Biochemist: The target is an MmcQ/YjbR family DNA-binding protein from Rhodobacterales: MPSPEPVLSSWPELRALALSLDLPGVIETTAWDHPVLKAHGKMWTWWSPKIDAAVFKADRDEVEMLHAADPATFLLHPHYAGHGLLLVAQGRIDPGWARARLISTWRSMAPKRLLKAWEAGQG

The starting minibinder is: MSRAERVRRLLAHYRRQGRPPFSQVLELIRDPRARRELVRRVARLLRRGSPEEAFRELERAARAQ

Modelled complex:
């Protein structure tokens, strides 16, 4: 049964969760004067102070579906439209979901050799 | 714990809180092609105003994984 962990409400909380996954190829840096996490040299997750939301990668159709299902949690914003970016409102970020999403997107961006080596070491 | 049992426990947790866990159940779909096809079907049902049917479709797919 999933344990009720507190929802994430800030970049420091999202950052800490993401780094706790201990995934190779993850670095913290700055893009557009904002802190971001990159995986495998690509944008992975960050925070939008403009809308107080976490930003994750997602397929465009998934973004639209999730917004339709829960518009208070999964936001749309013209600045992020069409870029395959899922916006999750502060205070509504489920940590279990966030871990799964971060791992899933990290895997999708990983070079194939790195992914195979990492999965072999996971047992 | 089986996938079906994991889905049942997740649903019980969120149903008590009155929130259908679309995103959480979606993350249980591991195959990217199946996930994309499912998302399109679920989105269609949501657009038709059938959110209960949309979630049941998502739930069925997660249990079949």
């Amino acid at each position: 049964m999933p344990s009720p962990e507190p929802v994430l409400s800030s970049w420091p909380e999202l950052r800490a969760l993401a780094l706790s996954l201990d995934l190779p190829g993850v670095i913290e840096t700055t893009a557009w004067d904002h802190p971001v996490l990159k995986a495998h040299g690509k944008m992975w997750t960050w925070w939008s102070p403009k809308i107080d939301a976490a930003v994750f990668k997602a397929d465009r159709d998934e973004v639209e579906m999730l917004h339709a299902a829960d518009p208070a949690t999964f936001l749309l914003h013209p600045h992020y439209a069409g870029h395959g970016l899922l916006l999750v409102a502060q205070g509504r970020i489920d940590p279990g979901w966030a871990r799964a999403r971060l791992i899933s997107t990290w895997r999708s961006m990983a070079p194939k050799r790195l992914l195979k080596a990492w999965e072999a070491g996971q047992g | 714990m089986s996938r079906a049992e994991r889905v049942r426990r997740l649903l019980a947790h969120y149903r008590r809180q009155g929130r259908p866990p679309f995103s959480q159940v979606l993350e249980l779909i591991r195959d990217p092609r199946a996930r994309r096809e499912l998302v399109r079907r679920v989105a269609r049902l949501l657009r038709r105003g059938s959110p209960e049917e949309a979630f049941r479709e998502l739930e069925r797919a997660a249990r079949a994984q």

Structural biologist: All structures and effects here are computed, with each predicted complex judged at its interface, and nothing is measured.

Biochemist: The first trial changes the binder with Arg9Ile, Gln24Met and Val42Leu. What happens?

Structural biologist: The predicted effect is strongly negative, so the starting design remains the template, our best so far. Positions 9 and 42 still touch target Met1 and Met65, respectively. Gln24 only grazes target Asp94 and Trp97, whereas methionine lies against Gly96 and Trp97. These contacts don't explain the decline, and no single change can be blamed.

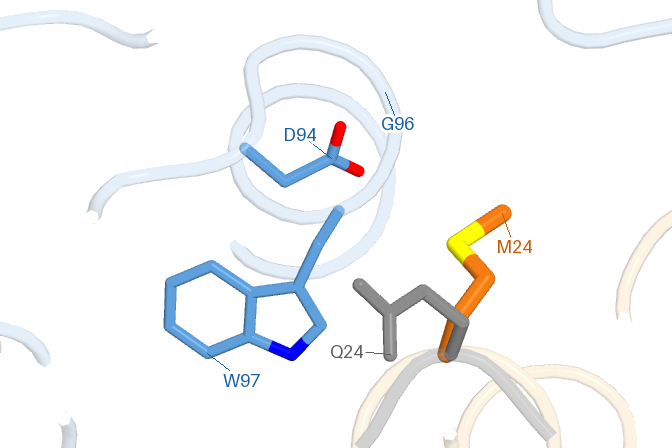
Gln24Met near target Asp94, Gly96 and Trp97, with the old side chain gray, the new one orange and target residues blue. In every panel, a dashed line is a polar contact in that particular model; the description keeps to bonds found in a majority of the models.

Biochemist: What about Ser23Lys, Glu27Lys and Arg35Lys?

Structural biologist: Together they have a large negative predicted effect, and the binder cannot be placed reliably. In the template, Ser23 sits against target Leu66, Phe74 and Trp97, while Glu27 and Arg35 form salt bridges with target Arg101 and Glu62, respectively. A charge in that hydrophobic patch could be costly, as could lysine facing Arg101.

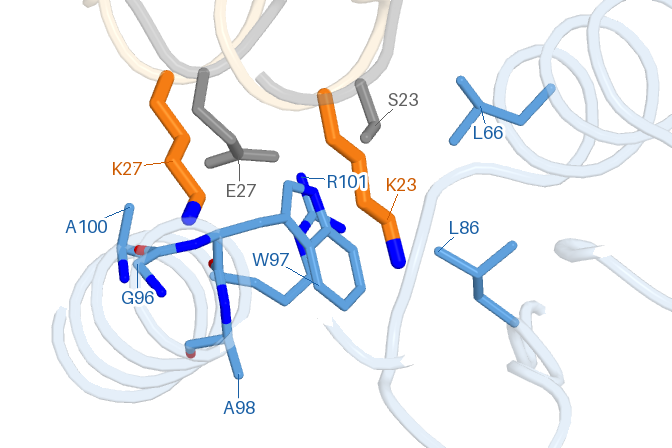
Glu27Lys and Ser23Lys, laid onto the earlier pose, near target Leu66, Trp97 and Arg101.

Biochemist: And Ser23Ala?

Structural biologist: The predicted effect is positive, and this becomes the template. Alanine, in the binder's second helix, keeps the contacts with target Phe74 and Trp97 but loses Leu66. A methyl group probably suits these rings better than a hydroxyl, which must give up water to be buried.

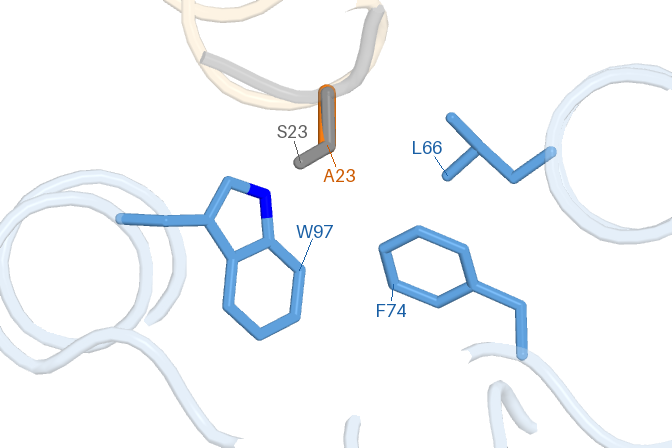
Ser23Ala beside target Leu66, Phe74 and Trp97.

Biochemist: How does Ser50Arg fare?

Structural biologist: Its predicted effect is positive, so it joins Ala23 in the template. Neither side chain at this loop position contacts the target consistently. A salt bridge appears between binder Arg47 and target Glu64, so any benefit may be indirect.

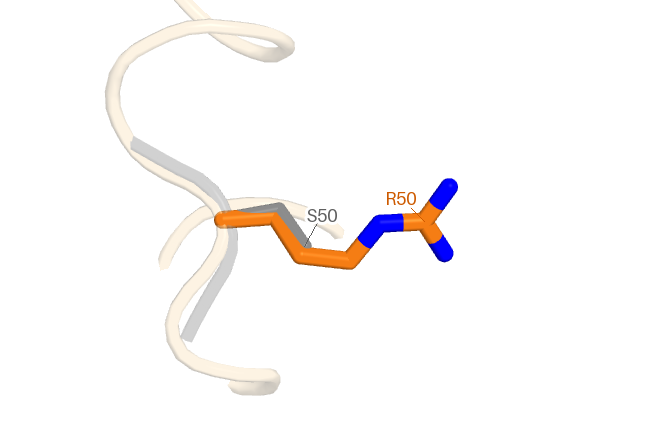
Ser50Arg, with no target residue close enough to draw.

Biochemist: What does Tyr14Leu do?

Structural biologist: It has a negative predicted effect and is dropped. Tyr14, in the first helix, rests against target Asp94 and hydrogen-bonds to it. Leucine is shorter, has no hydroxyl and makes no lasting contact, which likely accounts for the loss.

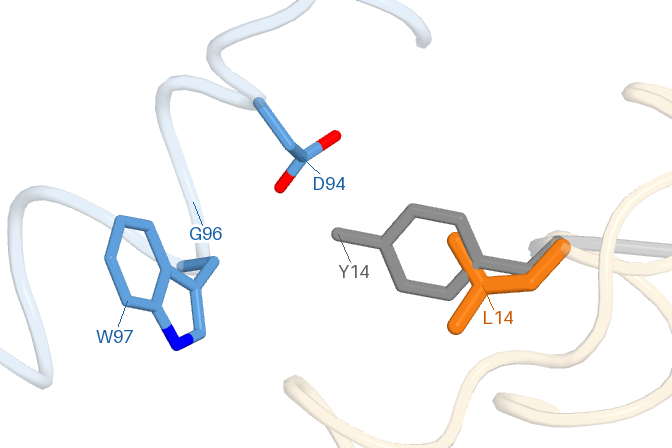
Tyr14Leu near target Asp94, Gly96 and Trp97.

Biochemist: And Glu27Asp?

Structural biologist: Here the predicted effect is negative, so glutamate stays. Aspartate keeps the salt bridge to target Arg101 and hydrogen-bonds to Trp97, but lacks glutamate's packing against Trp97, Ala100 and Arg101. Binder Arg47 also loses its bridge. Side-chain length seems to matter here alongside charge.

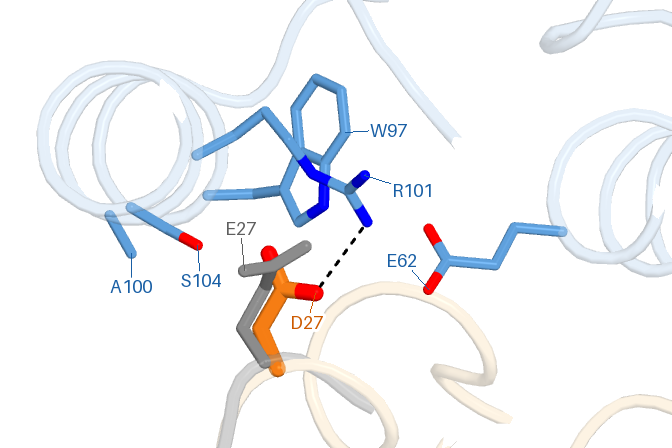
Glu27Asp among target Glu62, Trp97, Ala100 and Arg101.

Biochemist: What comes of Phe22Met?

Structural biologist: A strongly negative predicted effect, leaving the template as it is. Both side chains touch target Ala69, but binder Tyr14 stops packing against target Asp94, and binder Arg40 loses its salt bridge to target Asp61. The rigid ring may brace the helices better than flexible methionine does.

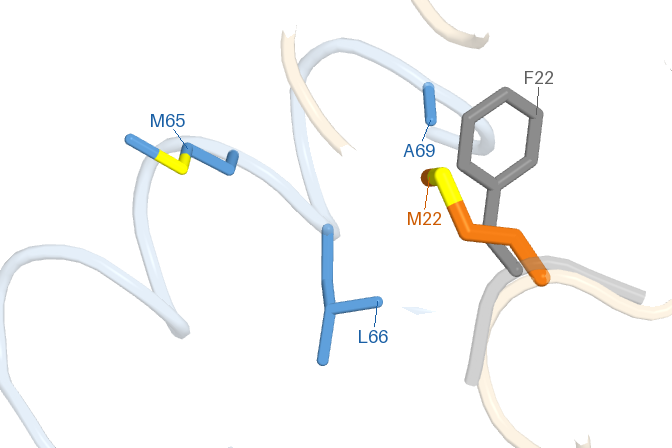
Phe22Met beside target Met65, Leu66 and Ala69.

Biochemist: Suppose we combine Phe22Ser, Val42Ser and Ala43Asn.

Structural biologist: The predicted effect is sharply negative, with no dependable binding arrangement, and none is kept. In the template, Phe22 covers target Ala69, while Val42 and Ala43, in the third helix, meet target Met65. Polar replacements plausibly dismantle this hydrophobic face, though their individual shares are unknown.

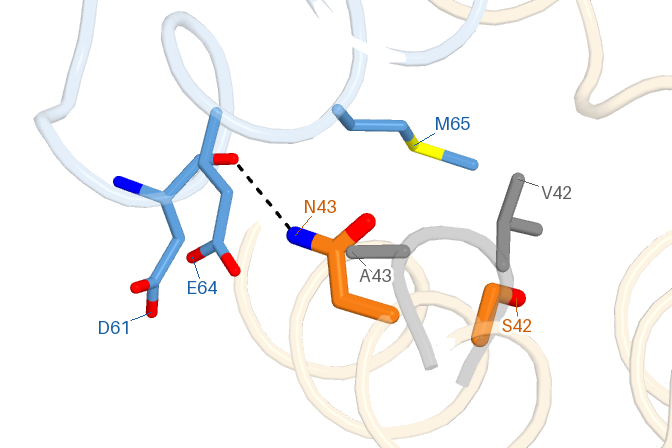
Ala43Asn and Val42Ser near target Asp61, Glu64 and Met65.

Biochemist: How about Arg16Trp?

Structural biologist: The predicted effect is about neutral, and the template stands. Neither residue holds a contact with the target. Binder Arg47 loses its bridge to target Glu64 at no evident cost, suggesting that this pair is dispensable.

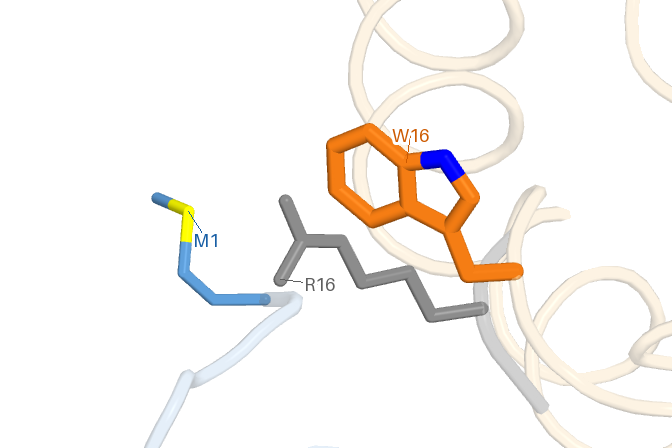
Arg16Trp near target Met1.

Biochemist: And Arg36Lys?

Structural biologist: Essentially no effect is predicted, so arginine remains. It just brushes target Asp59, and lysine brushes both Asp59 and Asp61. Either offers a positive charge at this acidic edge, which may make them interchangeable.

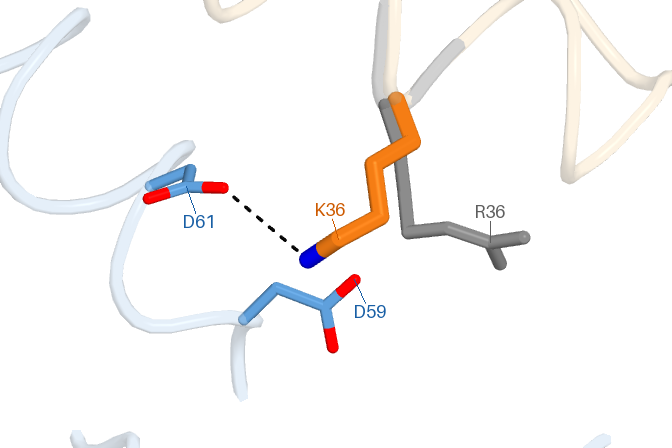
Arg36Lys near target Asp59 and Asp61.

Biochemist: What happens with Arg3Gln, Leu10Ile and His13Arg?

Structural biologist: The combined predicted effect is positive, and all three enter the template. Positions 3 and 10 have no regular target contact before or after. Arg13 lies against target Pro4, which histidine scarcely reaches. Binder Glu27 gains a hydrogen bond to target Trp97, while binder Arg47 loses its bridge. The new contacts may help, but no one change can take the credit.

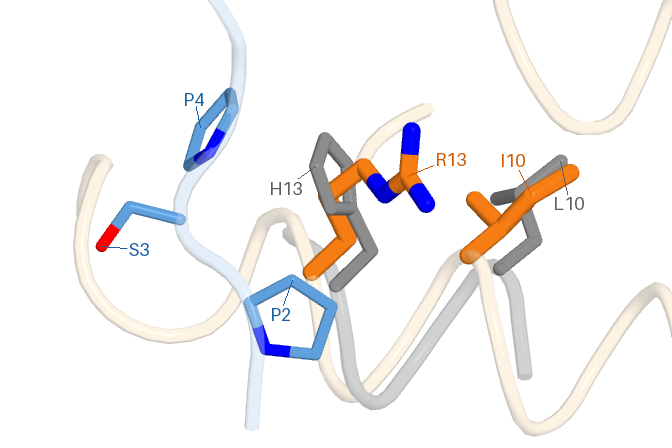
His13Arg and Leu10Ile near target Pro2, Ser3 and Pro4.

Biochemist: What does Leu26Phe give?

Structural biologist: The predicted effect is large and negative, so we keep leucine. Leu26 rests against target Glu62, whereas phenylalanine meets target Met65 instead, and the bridge from binder Arg40 to target Asp61 disappears. The larger ring may disturb how the neighboring third helix sits.

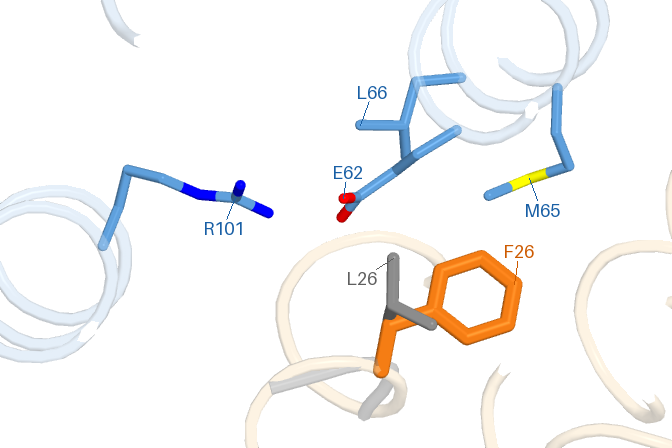
Leu26Phe among target Glu62, Met65, Leu66 and Arg101.

Biochemist: And Ala23Phe?

Structural biologist: Its predicted effect is strongly negative, and alanine stays. The ring adds target Leu66, Leu86 and Arg101 to the existing Phe74 and Trp97 contacts. However, binder Glu27 loses its hydrogen bond to Trp97 and its packing against Arg101. The extra bulk probably crowds the site, outweighing the added contact.

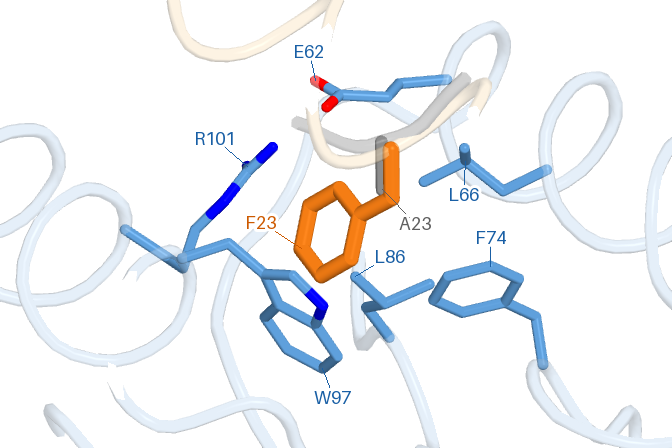
Ala23Phe among target Leu66, Phe74, Leu86, Trp97 and Arg101.

Biochemist: How do Ala12Leu, Ala23Asp and Arg30Gln do together?

Structural biologist: They give a large negative predicted effect and are discarded. Position 12 loses a faint contact with target Met1, and Gln30 removes a like-charge approach to target Arg107. Asp23 hydrogen-bonds to target Trp97 and pairs with Arg101, but leaves Phe74 and comes near the negatively charged Glu62. The binder shifts, and its Tyr14 and Glu27 lose their hydrogen bonds to target Asp94 and Trp97. The charge at 23 is a plausible cause, though it isn't isolated here.

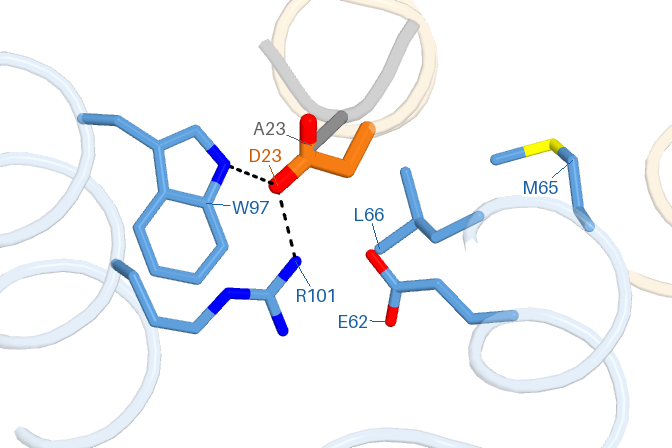
Ala23Asp, with the old binder laid onto the new pose, near target Glu62, Leu66, Trp97 and Arg101.

Biochemist: What about Glu27Trp?

Structural biologist: The predicted effect comes out negative, so the template keeps Glu27. Tryptophan still touches target Trp97, Ala100 and Arg101, reaches Ser104 and hydrogen-bonds to Glu62. But it cannot form the salt bridge to Arg101, and binder Arg35 and Arg40 lose theirs too. Broader packing and a new bridge from binder Arg13 to target Asp94 apparently don't compensate.

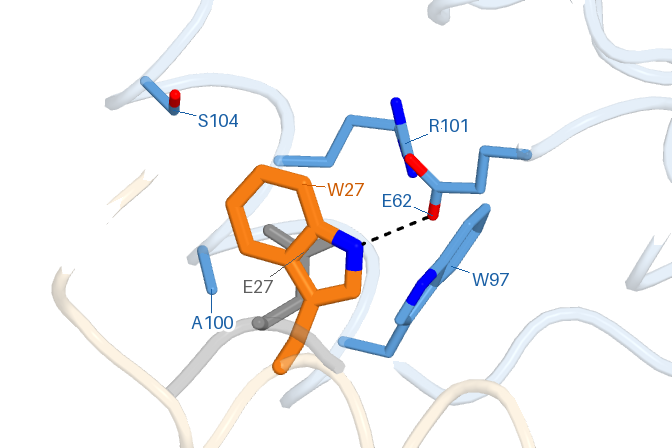
Glu27Trp among target Glu62, Trp97, Ala100, Arg101 and Ser104.

Biochemist: And Ala23Trp?

Structural biologist: For this change the predicted effect is strongly negative, and it is set aside. Tryptophan keeps target Phe74 and Trp97 and extends to Val88, Ile93 and Asp94. The contacts alone don't reveal the cost, but as with phenylalanine, the site may be too tight for a ring.

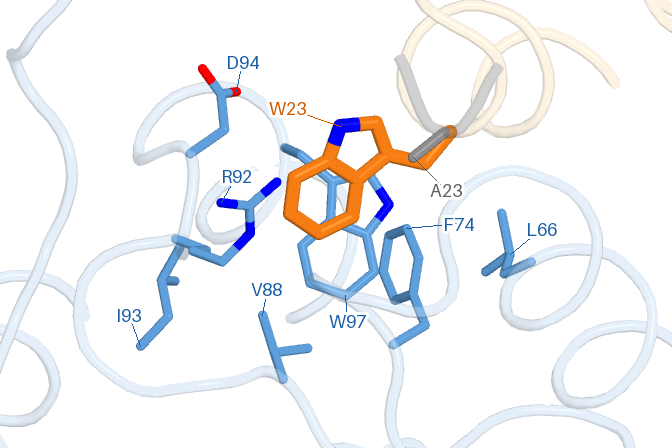
Ala23Trp among target Phe74, Val88, Ile93, Asp94 and Trp97.

Biochemist: Which design is best overall?

Structural biologist: The template carrying Arg3Gln, Leu10Ile, His13Arg, Ser23Ala and Ser50Arg. It is predicted to be far better than the start, with a confidently modelled interface.

Its sequence is: MSQAERVRRILARYRRQGRPPFAQVLELIRDPRARRELVRRVARLLRRGRPEEAFRELERAARAQ

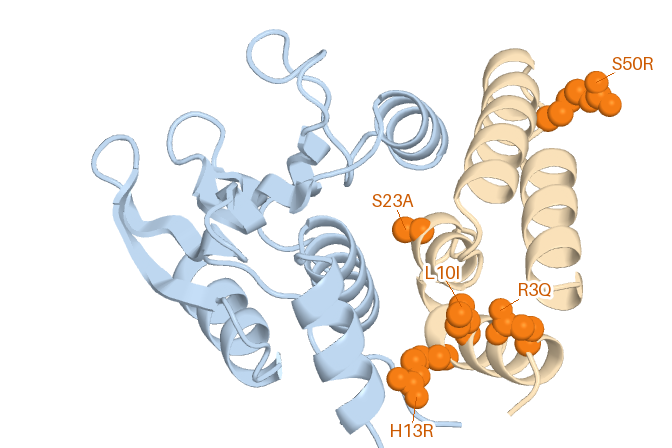
The whole final complex, with the target pale blue, the binder pale orange and side chains that differ from the start as orange spheres.

Biochemist: So what does this target want from a binder?

Structural biologist: The predictions favor a closely fitting hydrophobic center. On the binder, that means small, nonpolar Ala23 against target Phe74 and Trp97, aromatic Phe22 against target Ala69, and Leu26 beside target Glu62. Binder Val39, Val42 and Ala43 cover target Met65, and binder Leu46 meets target Ala68 and Ala69.

Around this center they favor matched polar partners. Binder Glu27 has both the charge for target Arg101 and the length to pack beside it, and binder Tyr14 hydrogen-bonds to target Asp94. Binder Arg19, Arg35 and Arg40 pair with target Asp70, Glu62 and Asp61, respectively, though none is tested alone. Binder positions 16 and 36 tolerate the changes tried.

The predictions argue against large rings at binder positions 23 and 26, shortening or neutralizing Glu27, and losing the ring at 14 or 22. On evidence from combined changes only, they also discourage charge at 23 and polar residues facing target Met65. Extra contacts alone are a poor guide to what improves this interface.